Researcher: The target is DNA-packaging protein, with the sequence: MSTKTELLARIDDLSAQLGRELPRSGTIAELESIVAGAESELDILNEQSSDASDADTNESALDETDDDGVEQQSIASTTPQSELSPATRRVKLRNTLDIYHYVNARRVREIVAAGREIVVDSPEVADLIAADHVYAL

The starting minibinder is: SFMARRIVRKYLRKYRRLARRYRRMYGKHARVMLQYLLAQILLNMRDVFRRAGLSEEEWREAVEEVRAYADQ

Modeller: All structures and outcomes here are computed by a structural model rather than measured, so they are likely but unverified.

Researcher: What happens with Arg13 to Lys and Leu42 to Arg in the binder?

Modeller: Arg13, in helix 1, forms a salt bridge with target Glu59, and Leu42, in helix 2, rests against target Ile111. Computed binding goes down sharply. The variant has no reliable placement on the target. A charge beside nonpolar Ile111 may be costly, but the two effects cannot be separated.

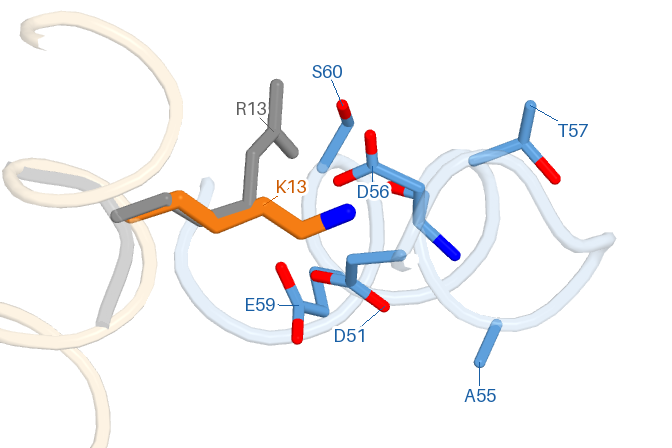
Arg13 to Lys, overlaid on the earlier pose near target Glu59, with the old side chain gray, the new one orange and target residues blue. Throughout, dashed lines are the polar contacts of just the one model drawn; the text goes by what most predictions agree on, which may be fewer bonds.

Researcher: What about Arg16 to Asn?

Modeller: Arg16, in helix 1, pairs with target Asp63. Computed binding stays about level, so the starting design stands. Asn16 makes no lasting contact, which suggests that this salt bridge contributes little.

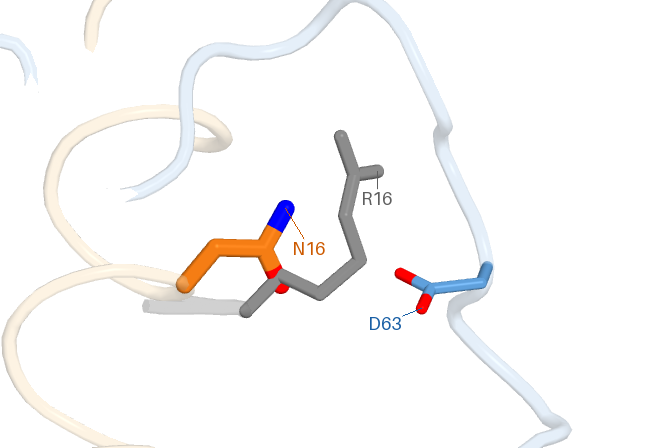
Arg16 to Asn, beside target Asp63.

Researcher: And Lys10 to Thr together with Arg67 to Asp?

Modeller: Lys10, in helix 1, lies against target Asp51. Arg67, in helix 3, forms a salt bridge with target Asp98 and touches target Arg109 despite their like charges. Computed binding goes far down, and no dependable pose emerges. Asp67 might repel Asp98, though the loss of Lys10 could also matter.

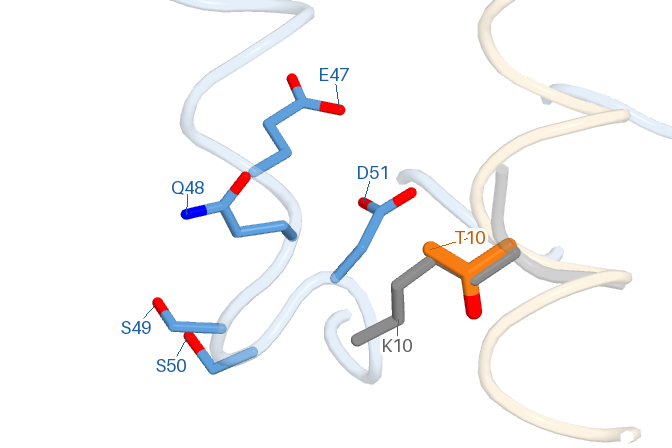
Lys10 to Thr, overlaid on the earlier pose near target Glu47, Gln48 and Asp51.

Researcher: How does Asn44 to Arg fare?

Modeller: Asn44, in helix 2, only grazes target Leu45. Computed binding goes up, making this the best design so far. Arg44 lies against Leu45 and hydrogen-bonds to target Asn46. Its length probably lets it offer both a hydrocarbon stretch to the leucine and a polar tip to the asparagine.

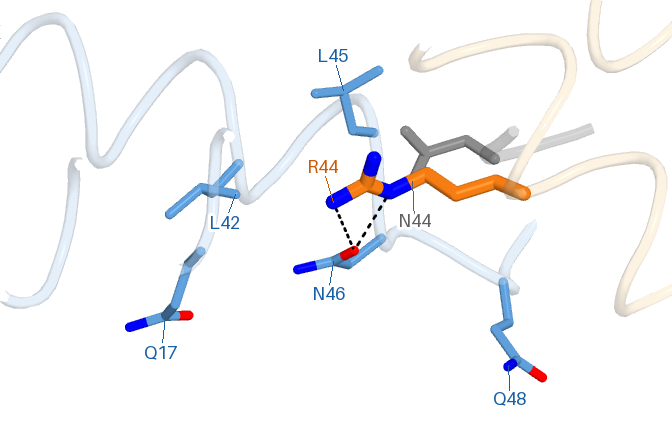
Asn44 to Arg, with target Gln17, Leu45 and Asn46.

Researcher: With Arg44 in place, what does Tyr69 to Phe do?

Modeller: Tyr69, in helix 3, has no persistent contact with the target. Computed binding is essentially unchanged, and the substitution is not kept. The pose moves, but Phe69 finds no partner either, so the hydroxyl seems unimportant here.

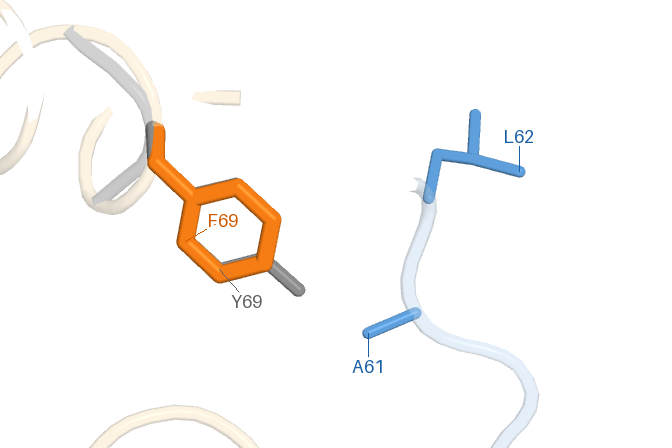
Overlay of Tyr69 to Phe, near target Ala61 and Leu62.

Researcher: What about Arg16 to Ala?

Modeller: In the best design so far, Arg16 no longer holds a stable target contact. With alanine, computed binding goes up, and Ala16 is carried forward. The binder repositions, and Ala16 brushes target Ala61. A very small side chain may allow a fit that asparagine did not, but that variant lacked Arg44, and so light a contact explains little.

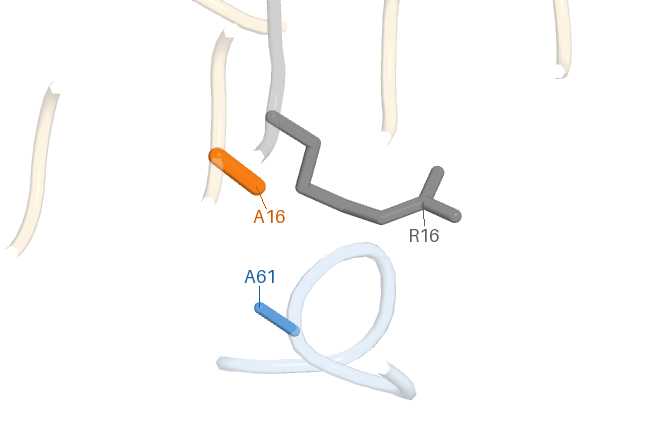
Arg16 to Ala, beside target Ala61.

Researcher: And Arg67 to Pro?

Modeller: Arg67 still pairs with target Asp98 and lies against target Arg109. Computed binding goes down steeply, leaving no trustworthy pose. Proline cannot form the salt bridge and may also distort helix 3. Both variants that replace Arg67 are consistent with a need for its positive charge.

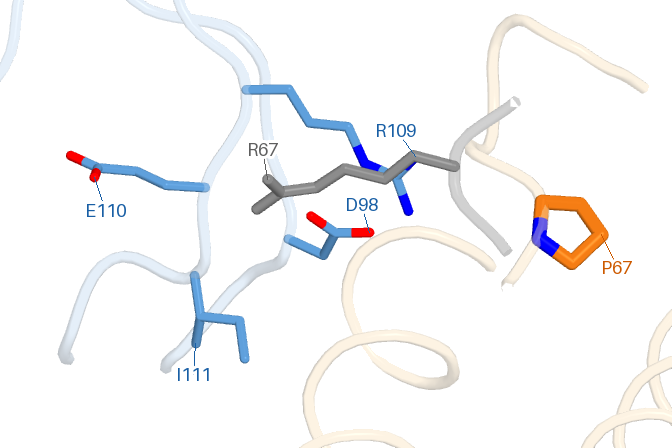
Arg67 to Pro, with target Asp98 and Arg109.

Researcher: What follows from Arg21 to Leu?

Modeller: Arg21, in helix 1, hydrogen-bonds to target Ser40 and touches target Ile44. Computed binding hardly moves, so Arg21 stays. Leu21 settles against target Ser40 and Glu41, and this packing perhaps offsets the lost contacts.

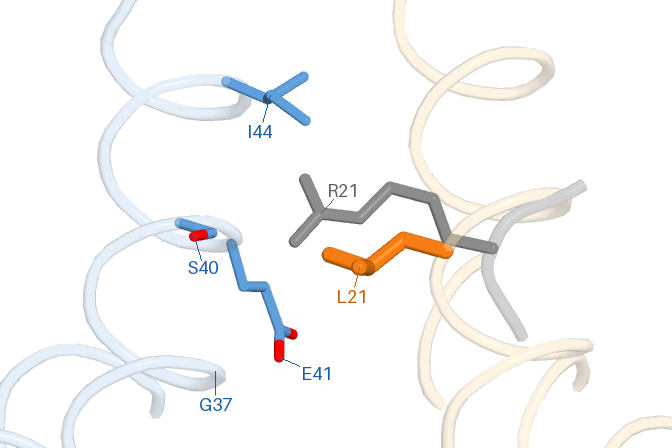
Arg21 to Leu, with target Ser40, Glu41 and Ile44.

Researcher: How about Arg23 to Ser?

Modeller: Arg23, in helix 1, makes only glancing contact with target Gly69. Computed binding goes down. Ser23 has no regular partner, while binder Lys10 gains contact with target Gln48. These contacts don't explain the decline, though losing a positive charge near an acidic target might contribute.

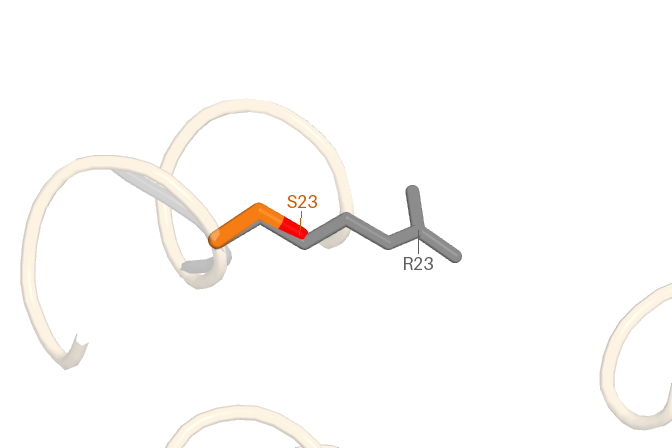
Overlay of Arg23 to Ser, with no target residue near enough to draw.

Researcher: What does Asp71 to Tyr do?

Modeller: Asp71, in helix 3, forms a salt bridge with target Arg109. Computed binding goes down a long way. In a shifted pose, Tyr71 hydrogen-bonds to the backbone and side chain of target Asp98 and lies against target Tyr100 and Arg109. Binder Lys10 also gains a hydrogen bond to the backbone of target Gln48. Apparently these additions cannot replace the charge pair.

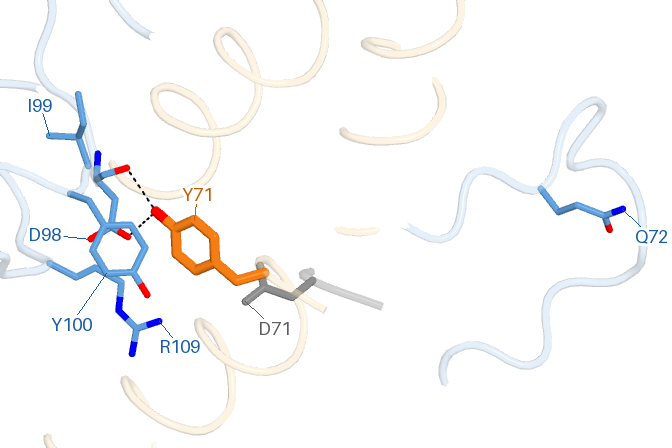
Asp71 to Tyr, with target Asp98, Tyr100 and Arg109.

Researcher: And Asp71 to Phe?

Modeller: The starting point is the same salt bridge to target Arg109. Again, computed binding goes far down. Phe71 rests against Arg109, but a neutral ring seems a poor substitute for aspartate's carboxylate.

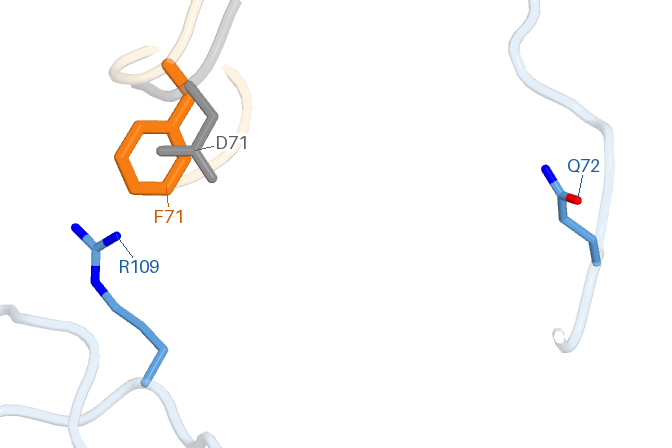
Asp71 to Phe, with target Gln72 and Arg109.

Researcher: What happens with Arg44 to Lys?

Modeller: Arg44 touches target Leu45 and now hydrogen-bonds to both target Asn46 and the backbone of target Gln17. With lysine, computed binding goes down. Lys44 keeps the Leu45 and Asn46 contacts but misses Gln17. Arginine's broad, branched tip probably spans neighbouring acceptors better than a single amino group.

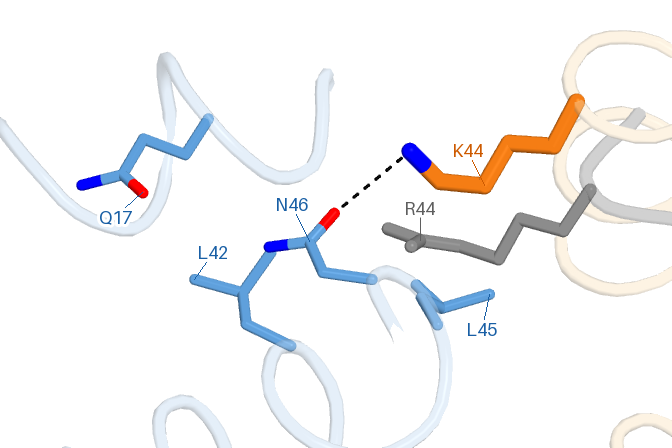
Arg44 to Lys, with target Gln17, Leu45 and Asn46.

Researcher: How does Val32 to Leu fare?

Modeller: Val32, in helix 2, sits against target Asp127 and Ala131, and its backbone hydrogen-bonds to target His133. Computed binding goes down heavily. Leu32 retains all those contacts, so they don't account for the drop. The site may prefer a more compact side chain.

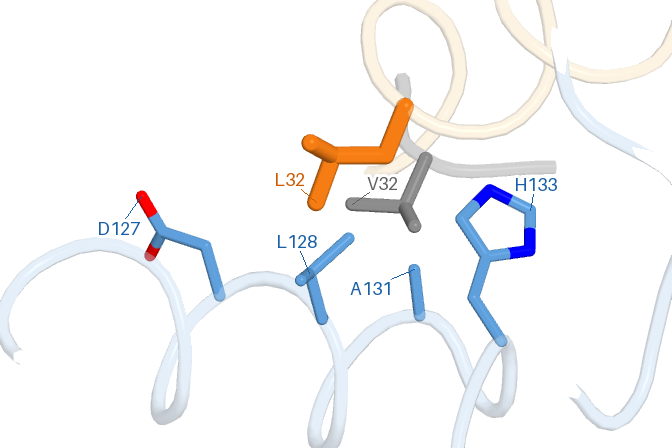
Val32 to Leu, with target Asp127, Ala131 and His133.

Researcher: What about Val48 to Asp combined with Tyr69 to Phe?

Modeller: Val48, in helix 2, has no lasting target contact, and Tyr69 now skims target Ala61. Computed binding goes up, and both substitutions join the best design so far. The pose changes, yet neither new residue steadily touches the target, leaving the gain unexplained. Phe69 alone was neutral, which hints at Asp48, but that was before Ala16, so the credit remains uncertain.

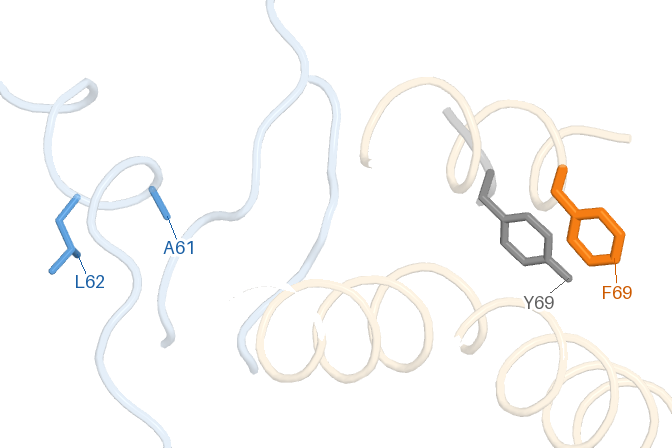
Tyr69 to Phe, near target Ala61 and Leu62.

Researcher: And Lys14 to Tyr with Gln35 to Trp?

Modeller: Lys14, in helix 1, lies across target Ile44 and Leu45 and hydrogen-bonds to the target backbone at Leu45 and Glu47. Gln35, in helix 2, touches target Leu97 and shares a backbone hydrogen bond with target Asp98. Computed binding goes down sharply.

In the altered pose, Tyr14 hydrogen-bonds to Glu47, while Trp35 keeps the backbone bond and meets target Ile99, Glu124 and Leu128. Binder Val32 trades packing against target Ala131 for Leu128 and His133, and binder Tyr36 loses a hydrogen bond to target Arg20. Either bulky ring could be displacing the binder.

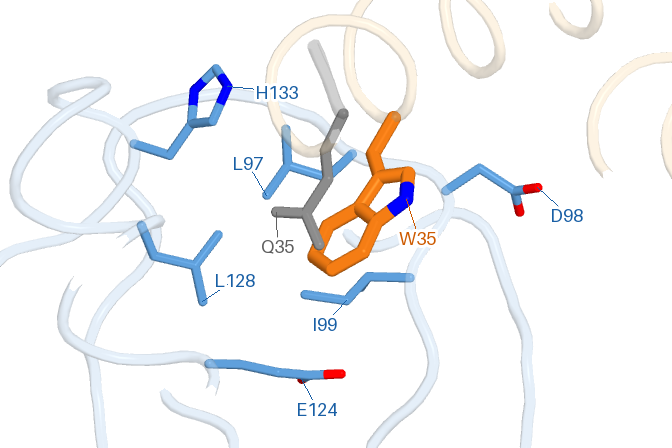
Gln35 to Trp, with target Leu97, Asp98, Ile99, Glu124 and Leu128.

Researcher: What comes of Lys14 to Leu with Arg17 to Tyr?

Modeller: Lys14 has the contacts just described, and its helix neighbour Arg17 touches target Ile44 and pairs with target Glu47. Computed binding goes down by a wide margin. Leu14 meets target Leu45 and Gln48, and Tyr17 stays on Ile44, but the backbone bonds and salt bridge disappear. As the binder shifts, its Leu18 leaves target Glu41 and its Tyr36 loses the bond to target Arg20. This patch probably needs polar tips as well as packing, though neither substitution is isolated.

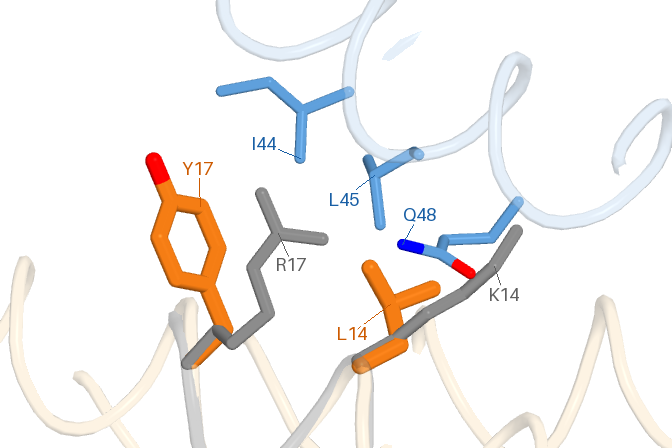
Overlay of Lys14 to Leu and Arg17 to Tyr, with target Ile44, Leu45 and Gln48.

Researcher: How about Arg5 to Glu plus Val32 to Ile?

Modeller: Arg5, in helix 1, has no consistent target partner, while Val32 sits against target Asp127 and Ala131 and bonds through its backbone to target His133. Computed binding goes down. Ile32 keeps these contacts and adds packing against His133, but binder Arg31 loses its salt bridge to Asp127. Extra bulk may be unwelcome, as with leucine, although the charge reversal at position 5 could share the blame.

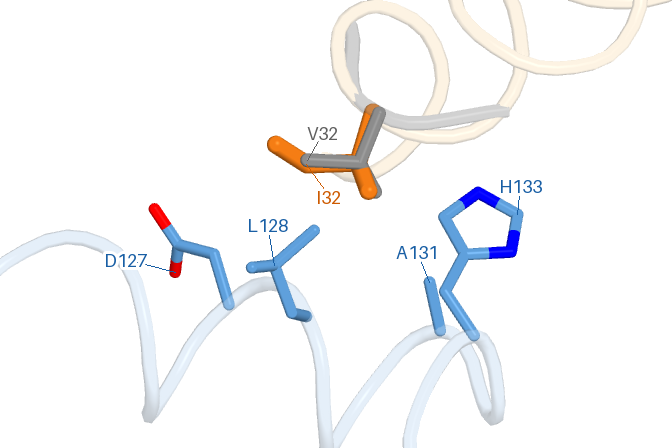
Overlay of Val32 to Ile, with target Asp127, Ala131 and His133.

Researcher: What does Asp71 to Glu do?

Modeller: Asp71 is still paired with target Arg109. Computed binding goes down steeply. Glu71 forms that salt bridge too, so the contacts offer no explanation. Taken with the tyrosine and phenylalanine variants, this suggests that charge is not enough and that aspartate's short reach matters.

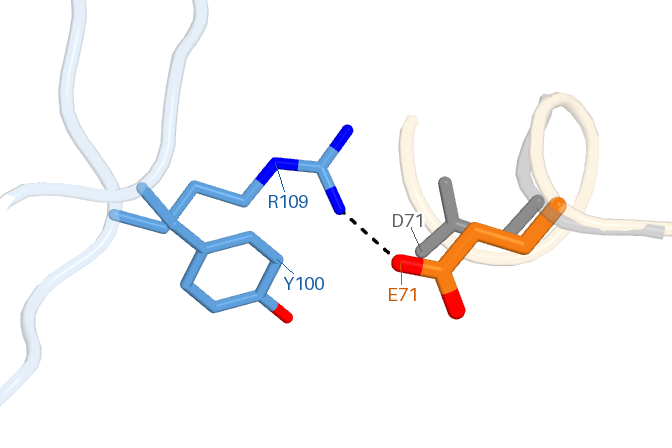
Overlay of Asp71 to Glu, with target Tyr100 and Arg109.

Researcher: And Leu43 to Pro?

Modeller: Leu43, in helix 2, leans on target Ile111. Computed binding goes far down. Pro43 still touches Ile111, but binder Ala39 loses contact with target Asp98, while binder Val32 gains packing against target Leu128 and His133. Proline lacks the backbone hydrogen that helps hold a helix together, so it likely distorts this central helix.

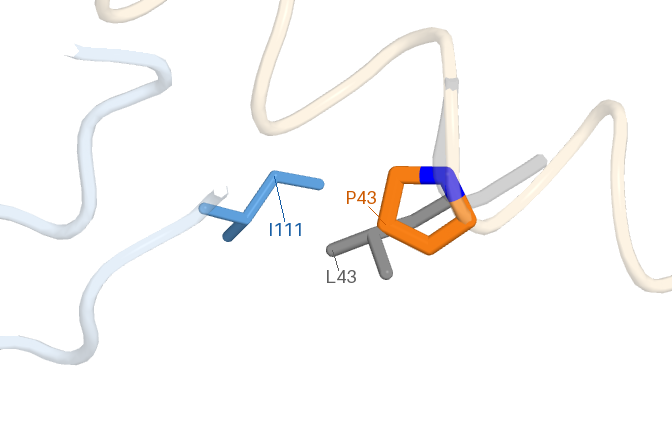
Overlay of Leu43 to Pro, beside target Ile111.

Researcher: Which design is best overall?

Modeller: The one carrying Arg16 to Ala, Asn44 to Arg, Val48 to Asp and Tyr69 to Phe. Its computed binding is far above that of the start, and its interface is predicted with confidence.

Its sequence is: SFMARRIVRKYLRKYARLARRYRRMYGKHARVMLQYLLAQILLRMRDDFRRAGLSEEEWREAVEEVRAFADQ

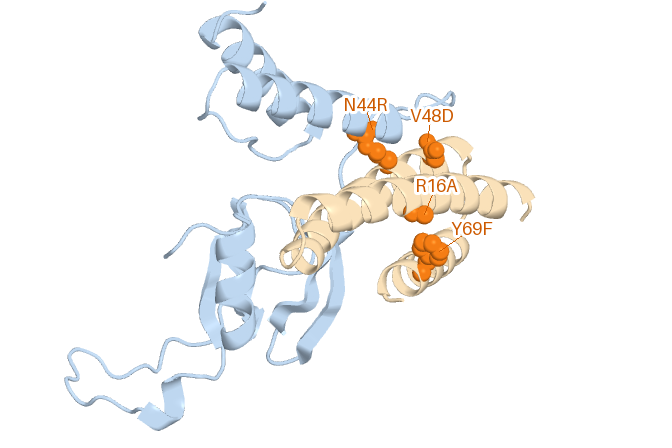
The whole final complex, with the target pale blue, the binder pale orange and side chains that differ from the start as orange spheres.

Researcher: What does this target want from a binder?

Modeller: On helix 1, the predictions favor long, positive side chains at 14 and 17, which cover target Ile44 while reaching Glu47 or the nearby backbone. Binder Leu18 adds nonpolar packing, and Tyr22 and Tyr26 hydrogen-bond to target Arg20, though none of these three is varied. Position 21 accepts arginine or leucine, and alanine suits 16.

On helix 2, they favor compact valine at 32, leucines at 42 and 43 against target Ile111, and arginine at 44 beside target Leu45 and Asn46. Binder Arg31 pairs with target Glu124 and Asp127, binder Tyr36 bonds to target Arg20, and binder Gln35, Leu38 and Ala39 line the target strand around Asp98. On helix 3, they favor complementary charges: Arg67 for target Asp98, and specifically Asp71 for target Arg109. Binder Asp48 and Phe69 are favored together, without steady contacts.

The predictions argue against proline in the contacting helices, larger residues at 32 or 71, and serine in place of Arg23. Replacing Lys14 or Arg17 also looks risky, though that evidence comes only from paired substitutions.